Client: Which surface of the target does this antibody Fv cover?

Consultant: The target is a DUF2845 domain-containing protein from Roseateles, and the Fv covers the end of a helix, the loop and strand that follow it, and a second loop further along the chain. All structures and binding effects here come from computation, so none is an experimental result.

Client: Here are the sequences, numbered sequentially along each chain and not by an antibody scheme.

Target: MPPLFRSPMHARKPCLAALAFSALLLTPSAWAFRCNSFVIDAGMAKPEVLRKCGTPSLQEQRLDRRVIRLRVPAAPNSGLPPGSTVELERERQVLIEEWVYNFGPQQFMQQLVFEDGRLVSVKDLGYGS

Starting Fv: VH: QVQLQESGPGLVKPSQTLSLTCSFSGFSLSTDGIGVGWIRQPSGKGLEWLAHIYWNDNKNYNPSLKSRLTISKDTSKNQVSLKITSVTAADTAVYFCARSEQQWLRFDSWGQGTLVTVSS VL: DIQMTQSTSSLSASVGDRVTITCRASQSILDVLNWYQQKPGKAVKLLIYWADDLQSGVPSRFSGSGSGTDYTLTISSLQQEDFATYFCQQGFNYPPTFGQGTKLEIK

In silico complex, binder last:
Amino acid sequence: MPPLFRSPMHARKPCLAALAFSALLLTPSAWAFRCNSFVIDAGMAKPEVLRKCGTPSLQEQRLDRRVIRLRVPAAPNSGLPPGSTVELERERQVLIEEWVYNFGPQQFMQQLVFEDGRLVSVKDLGYGS
Amino acid sequence: QVQLQESGPGLVKPSQTLSLTCSFSGFSLSTDGIGVGWIRQPSGKGLEWLAHIYWNDNKNYNPSLKSRLTISKDTSKNQVSLKITSVTAADTAVYFCARSEQQWLRFDSWGQGTLVTVSS
Amino acid sequence: DIQMTQSTSSLSASVGDRVTITCRASQSILDVLNWYQQKPGKAVKLLIYWADDLQSGVPSRFSGSGSGTDYTLTISSLQQEDFATYFCQQGFNYPPTFGQGTKLEIK
Repeated sequence: MPPLFRSPMHARKPCLAALAFSALLLTPSAWAFRCNSFVIDAGMAKPEVLRKCGTPSLQEQRLDRRVIRLRVPAAPNSGLPPGSTVELERERQVLIEEWVYNFGPQQFMQQLVFEDGRLVSVKDLGYGS
Repeated sequence: QVQLQESGPGLVKPSQTLSLTCSFSGFSLSTDGIGVGWIRQPSGKGLEWLAHIYWNDNKNYNPSLKSRLTISKDTSKNQVSLKITSVTAADTAVYFCARSEQQWLRFDSWGQGTLVTVSS
Repeated sequence: DIQMTQSTSSLSASVGDRVTITCRASQSILDVLNWYQQKPGKAVKLLIYWADDLQSGVPSRFSGSGSGTDYTLTISSLQQEDFATYFCQQGFNYPPTFGQGTKLEIK
């Protein structure tokens, strides 16, 4: 039985909390998903998952635009006291890729989410087909 | 040792259902990770993947044809079947079945193919 | 769908020649690239998988290379039995798709 067993938590909407889900992957996810004899853990690179698990049944991708706020030193001629900081907004694009593995009707499907090519979540879906 | 052989009707009339059977030996669909798929080739043209079925009954279909395709297996007979409904002249092709291991989209053993002509 | 393009549809060569056949994918396929040989009336043969891994039973004169979107099949010293049509195929994404083929003919 090459499949897997699925631990209880994981897979969340990646956009908003992608970095938080990275930290969430604190990560008992060592139990989350196996394919063939390999444990598939958070942080694994997409090519490694592909070689260990094979071609997923479904692949989708999207760009997620995230605004991050950074505190940076104020410009010297800003009129602010020396040592002042200002908050800048920067837009960052993150490639979100979702892979679904279908193991037939007797096992749960698995949804894998990658951010910029690194695995950030694994979620049980219902039985496959 | 591994051998696959396609069988089909040769000639099918438009709007009918095309039924194909792949019979194989030297491996079993009871073996973990083994699948059988169908690929077709119109005369003088490229290859087009149609569908797979794996040992665990996992099925995948070409999205462009999915509404017309049904794949099934009979593990005890070492057979995989494909049905294509509502055929037209565009379905005239040589039809191949092929083995895939470990659910990768790699076809490591093929049959010789069977010609199906759709003609009134 | 990922398009696979073999820019050369036909290539003439003599026995003993070194032959190179190219294949381009419309997007990166992470080396999930297979090469097949087809002769009329015969079963198609897998030659190379994962871009550069030789299938069991395939002569060592066949080799594959490439990455990303650009891939190459090389036959180092062409033999009489190598005159055939060669297809590349990506297995990275559904549906798996094939190049249109490169026919290798006797000069």

What does VL N93R do?

Consultant: It gives a predicted gain and becomes the baseline, the design that subsequent mutations build on. In CDR-L3, Asn93 only rests against target Gln59. Arginine keeps that contact and adds a hydrogen bond to the Gln59 backbone, probably thanks to its longer reach. VL Leu30 loses contact with target Pro47.

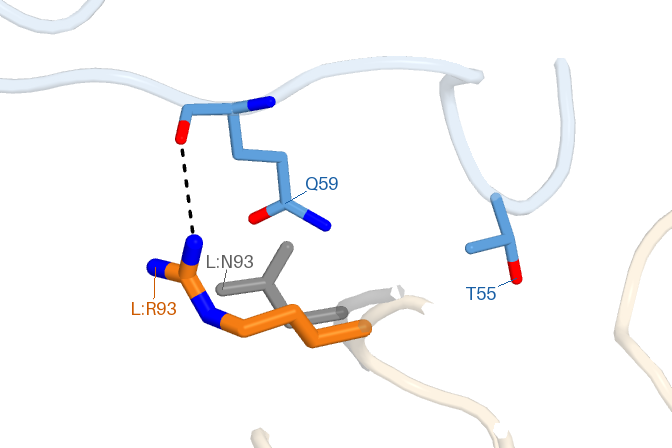
VL N93R beside target Thr55 and Gln59, with the old side chain gray, the new one orange and target residues blue. In every panel, a dashed line is a polar contact in that particular model; the discussion ignores those that don't recur across predictions.

Client: What about VH L105E?

Consultant: Predicted binding is sharply reduced. Leu105 in CDR-H3 sits against target Thr55, whereas the mutant cannot be placed reliably. A plausible reason is the cost of partly burying a charge where a nonpolar side chain lies. Leucine stays.

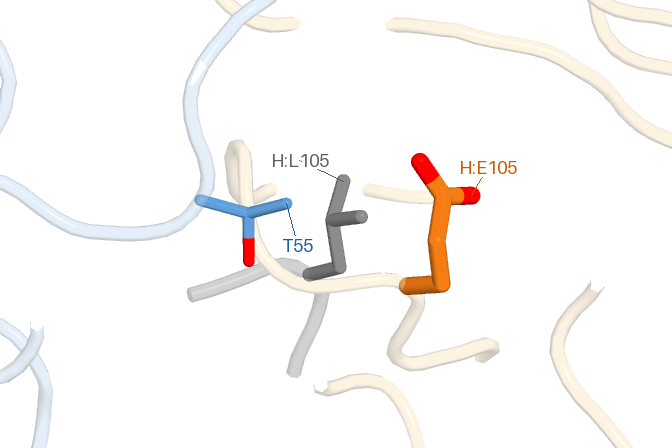
VH L105E with target Thr55.

Client: And VH N56D/Q103Y?

Consultant: The pair is computed to be strongly unfavorable and is dropped. In the baseline, Asn56 of CDR-H2 hydrogen-bonds to the backbone of target Phe103, and Gln103 of CDR-H3 bonds through its own backbone to target Thr55. Aspartate lacks asparagine's donor group, and tyrosine might crowd the loop, but with no dependable mutant structure neither can be singled out.

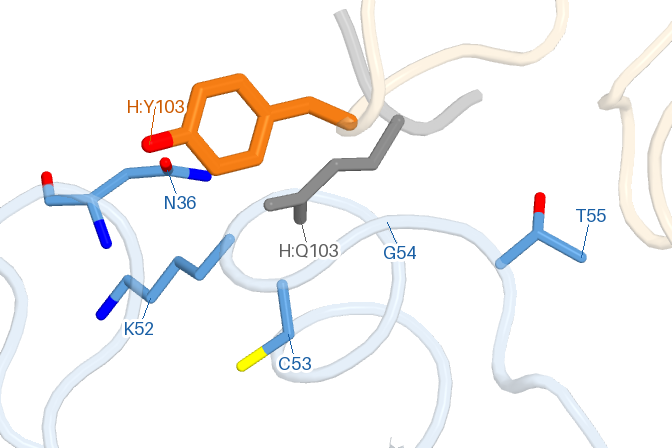
VH Q103Y overlaid on the baseline pose, near target Asn36 and Lys52 through Thr55.

Client: How does VH D57Y with VL L30Q/W50D fare?

Consultant: It is far inferior by the score, so the baseline holds. VH Asp57 normally meets target Pro105, VL Leu30 meets target Leu50, and VL Trp50 covers target Leu50 and Arg51. The mutant's placement is uncertain. Making both VL residues polar may strip the helix of its nonpolar cover, though the VH mutation could contribute too.

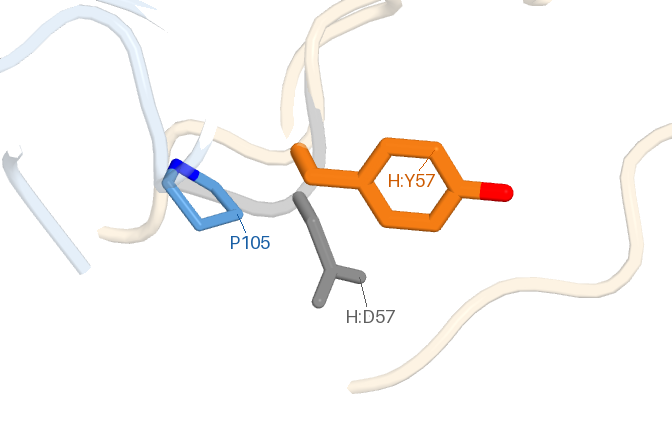
VH D57Y with target Pro105.

Client: What happens with VH D32R plus VL D53E?

Consultant: Predicted binding is improved, and both mutations join the baseline. Neither aspartate has a stable target contact. Arg32 in CDR-H1 now grazes target Gln107, and Glu53 in CDR-L2 just reaches target Arg51. A longer acidic side chain may complement that arginine, but such faint contacts explain little.

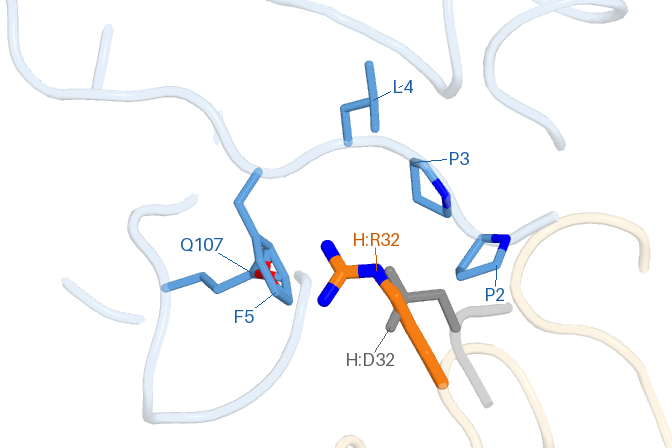
VH D32R with target Pro2 through Phe5 and Gln107.

Client: Suppose that arginine then becomes serine, VH R32S?

Consultant: Predicted binding is essentially unchanged, and the baseline keeps Arg32. Serine gives up the glancing contact with target Gln107, while VH Asn58 settles against target Asn102. Arginine itself therefore seems dispensable. The previous gain may come from removing VH Asp32, from VL Glu53, or from both.

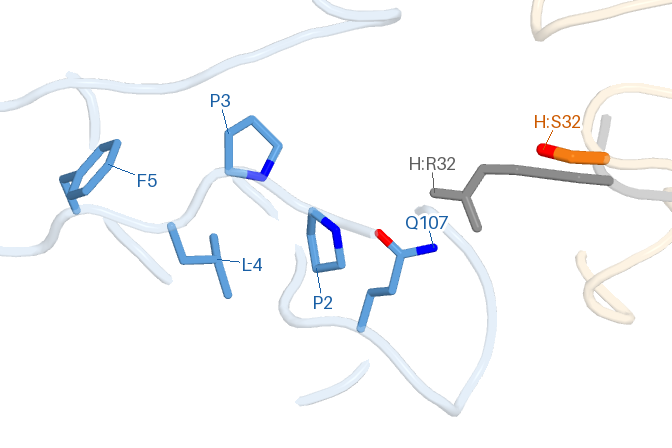
VH R32S with target Pro2 through Phe5 and Gln107.

Client: What of VH K59Y with VL G91Q?

Consultant: That mutant is expected to reduce affinity and is set aside. Lys59 in CDR-H2 brushes target Ser129, while tyrosine finds no lasting partner. In CDR-L3, Gln91 retains glycine's backbone hydrogen bond to target Thr55. Elsewhere VH Gln102 picks up target Asn36 and VL Leu30 regains target Pro47, but VL Trp50 leaves target Leu50. These mixed shifts point to no clear cause.

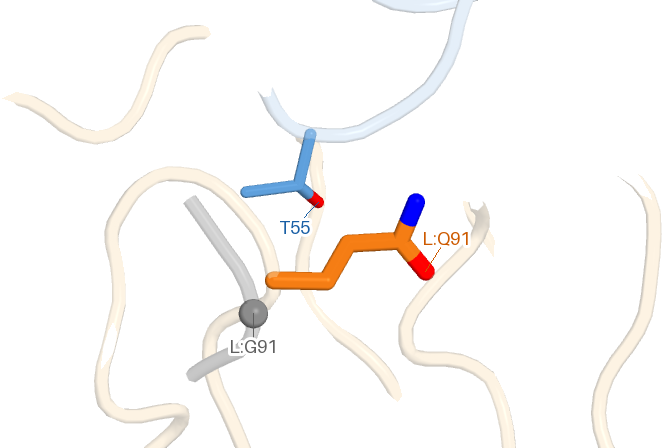
VL G91Q with target Thr55.

Client: And VH W104T with VL G91S/R93Q?

Consultant: The result is a predicted loss, so none is kept. Trp104 in CDR-H3 lies against target Gly54, whereas the smaller threonine only skims Gly54 and Thr55. VL Ser91 preserves the backbone bond to Thr55, but VL Gln93 loses arginine's bond to target Gln59. VL Val32 also slips off target Leu50, although VH Asn56 and Asn58 gain packing on target Phe103 and Asn102. The weakened CDR3 contacts may outweigh those additions.

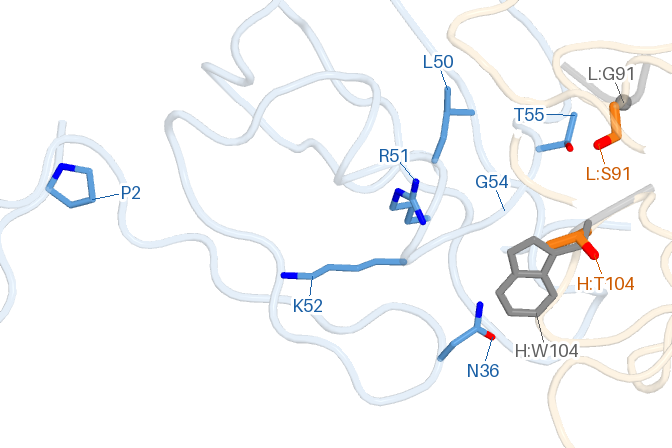
VH W104T and VL G91S with target residues including Leu50, Gly54 and Thr55.

Client: How about VH N60D/L105I?

Consultant: Predicted binding is greatly reduced, and the baseline stands. Asn60 in CDR-H2 has only a marginal contact with target Ser57, while Leu105 presses on target Thr55. No trustworthy arrangement emerges for the mutant. Isoleucine branches closer to the backbone and may fit poorly despite being nonpolar, but the new charge could equally be responsible.

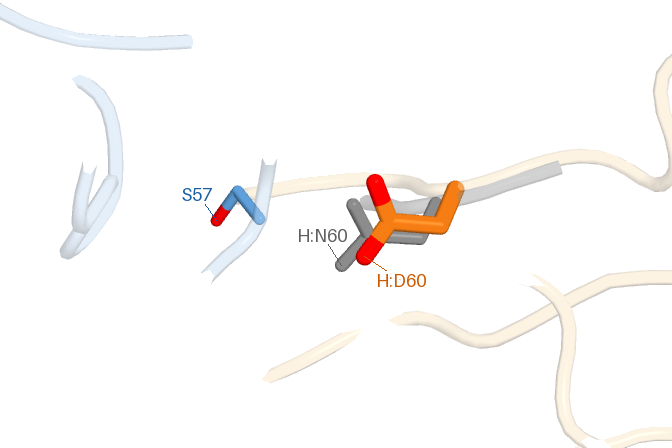
VH N60D overlaid on the baseline pose, near target Ser57.

Client: What does reverting with VL R93N show?

Consultant: A large predicted loss, so arginine stays. Asparagine only grazes target Thr55 and Gln59, giving up both the packing on Gln59 and the hydrogen bond to its backbone. Because this mutation comes alone, it isolates the value of Arg93, in agreement with the first mutant.

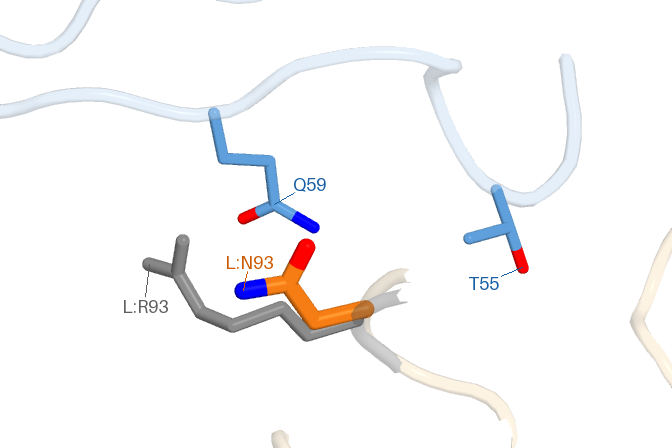
VL R93N with target Thr55 and Gln59.

Client: What comes of VH Q103N/W104Q with VL G91T?

Consultant: This combination is expected to enhance affinity, and it becomes the baseline. VH Asn103 hydrogen-bonds to target Asn36, replacing the backbone bond from Gln103 to target Thr55. VH Gln104 trades tryptophan's packing on target Gly54 for hydrogen bonds to the backbone of target Leu50 and Arg51. Helix ends often expose carbonyls, which may suit an amide donor. VL Thr91 keeps the backbone bond to Thr55.

VH Asn56 and Asn58 also close against target Phe103 and Asn102, while VH Asp57 eases off target Pro105 and VL Trp50 off Leu50. No single mutation can take the credit.

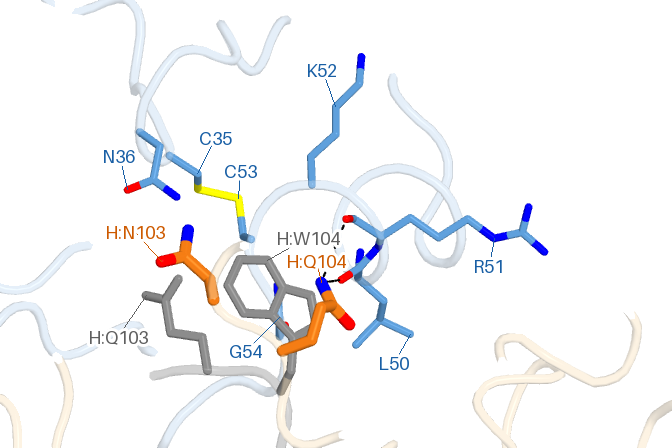
VH Q103N/W104Q with target Asn36 and Leu50 through Gly54.

Client: Where does VH D57Y/Q102T land?

Consultant: It is inferior by the score and is not adopted. Asp57 in CDR-H2 lightly touches target Pro105 and Ser129, and tyrosine brushes only Pro105. In CDR-H3, Thr102 turns a faint contact with target Asn36 into a hydrogen bond from its own backbone. However, VH Gln104 loses its bond to target Leu50, VH Asn56 loses packing on target Phe103, and VH Asn58 shifts its packing from target Asn102 to Gly104. The new bond apparently fails to repay that disturbance.

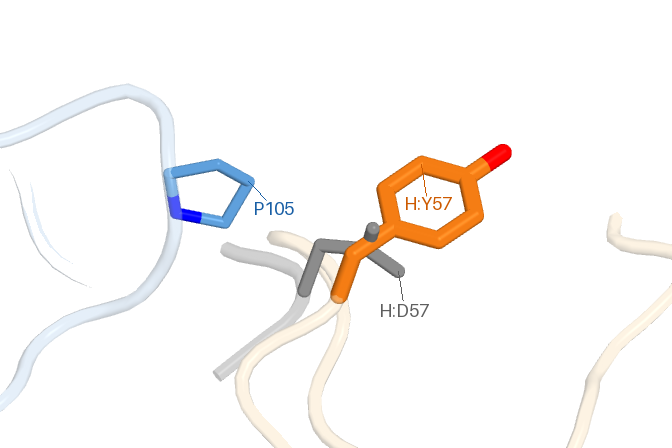
VH D57Y beside target Pro105.

Client: And VH L105S with VL Y94L?

Consultant: Together they are computed to be highly unfavorable, leaving the baseline as it is. VH Leu105 and VL Tyr94 both lean on target Thr55, with the CDR-L3 tyrosine extending over Pro56 and Ser57. Smaller side chains would probably leave this stretch poorly covered, though the mutant's geometry is too uncertain to confirm it.

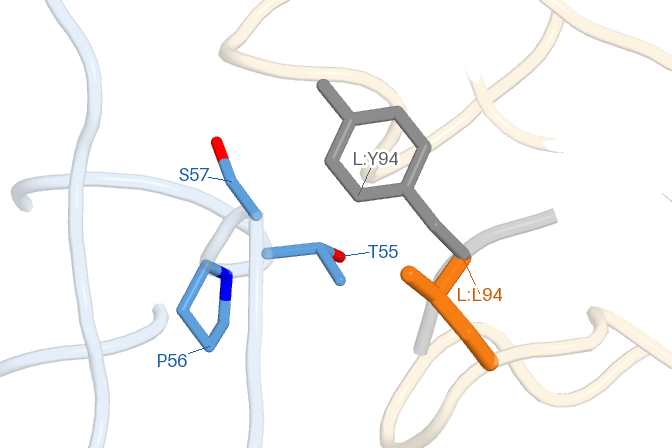
VL Y94L with target Thr55, Pro56 and Ser57.

Client: What about VL L30Y/R93Y?

Consultant: Predicted binding is severely reduced, and neither is retained. Leu30 in CDR-L1 nestles against target Lys46 and Leu50, and Arg93 now bonds to both the backbone and side chain of target Gln59. There is no reliable mutant complex to inspect. Tyrosine is unlikely to reproduce arginine's bonding, and a ring at position 30 may crowd the helix.

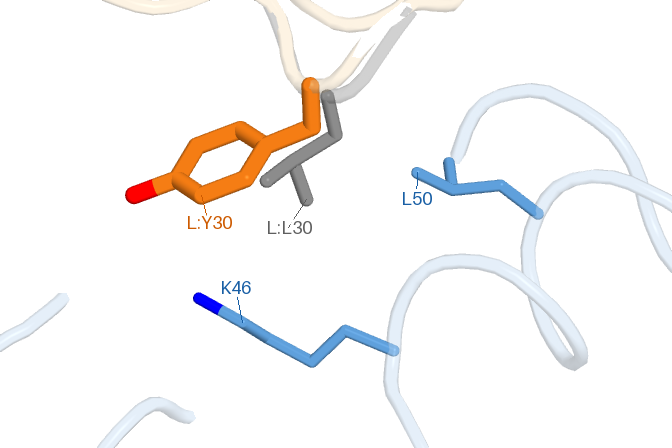
VL L30Y overlaid on the baseline pose, near target Lys46 and Leu50.

Client: How does VH R32S/N58L with VL V32S compare?

Consultant: It is about level by the score, so the baseline remains. VH Ser32 loses the contact that arginine now makes with target Asn36. VH Leu58 cannot form asparagine's hydrogen bond to the target Asn102 backbone, but lies against Asn102 and Gly104. In CDR-L1, Ser32 scarcely reaches target Leu50, which valine contacts well. Meanwhile VL Trp50 returns to Leu50 and the VH Gln102 backbone bonds to Asn36, while VH Asn56 loses packing on target Phe103 and VH Gln104 its bond to Leu50. The changes may roughly cancel.

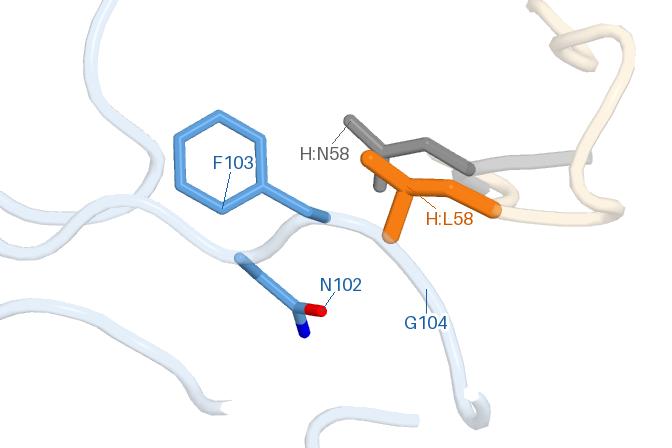
VH N58L with target Asn102, Phe103 and Gly104.

Client: Which design is best overall?

Consultant: The one carrying VH D32R/Q103N/W104Q and VL D53E/G91T/N93R. It is far superior to the start by the score, although confidence in its modelled interface is only moderate.

Final Fv: VH: QVQLQESGPGLVKPSQTLSLTCSFSGFSLSTRGIGVGWIRQPSGKGLEWLAHIYWNDNKNYNPSLKSRLTISKDTSKNQVSLKITSVTAADTAVYFCARSEQNQLRFDSWGQGTLVTVSS VL: DIQMTQSTSSLSASVGDRVTITCRASQSILDVLNWYQQKPGKAVKLLIYWADELQSGVPSRFSGSGSGTDYTLTISSLQQEDFATYFCQQTFRYPPTFGQGTKLEIK

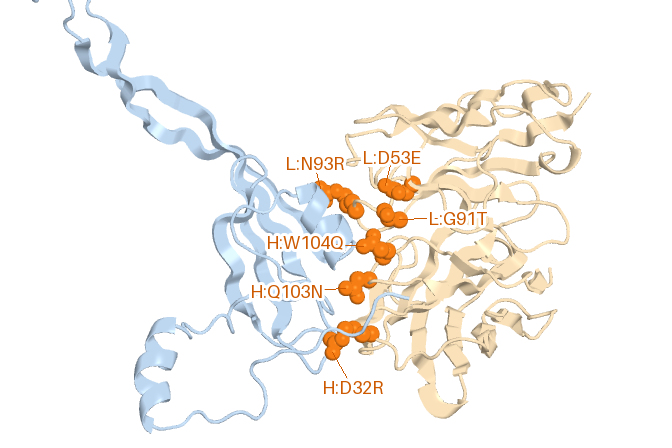
The whole final complex, with the target pale blue, the binder pale orange and side chains that differ from the start as orange spheres.

Client: So what does this target want from a binder?

Consultant: The predictions most clearly favor arginine at VL 93, reaching target Gln59, and nonpolar leucine at VH 105 against target Thr55. Combined mutants suggest keeping aromatic VL Tyr94 over target Thr55 to Ser57, and hydrophobic VL Leu30 and Trp50 on the helix. They also favor amides at VH 56, 103 and 104, bonding respectively to the target's Phe103 backbone, Asn36 and helix backbone. VL 91 bonds through its backbone with every side chain tried, and VL Phe92 contacts target Leu50 and Gln59 but is untested.

VH 32 looks tolerant, as perhaps are VH 58 and VL 32. The predictions argue against a negative charge at VH 105 or a shorter side chain at VL 93 and, less directly, against polar replacements for VL Leu30 and Trp50 together or shrinking the residues that cover target Thr55.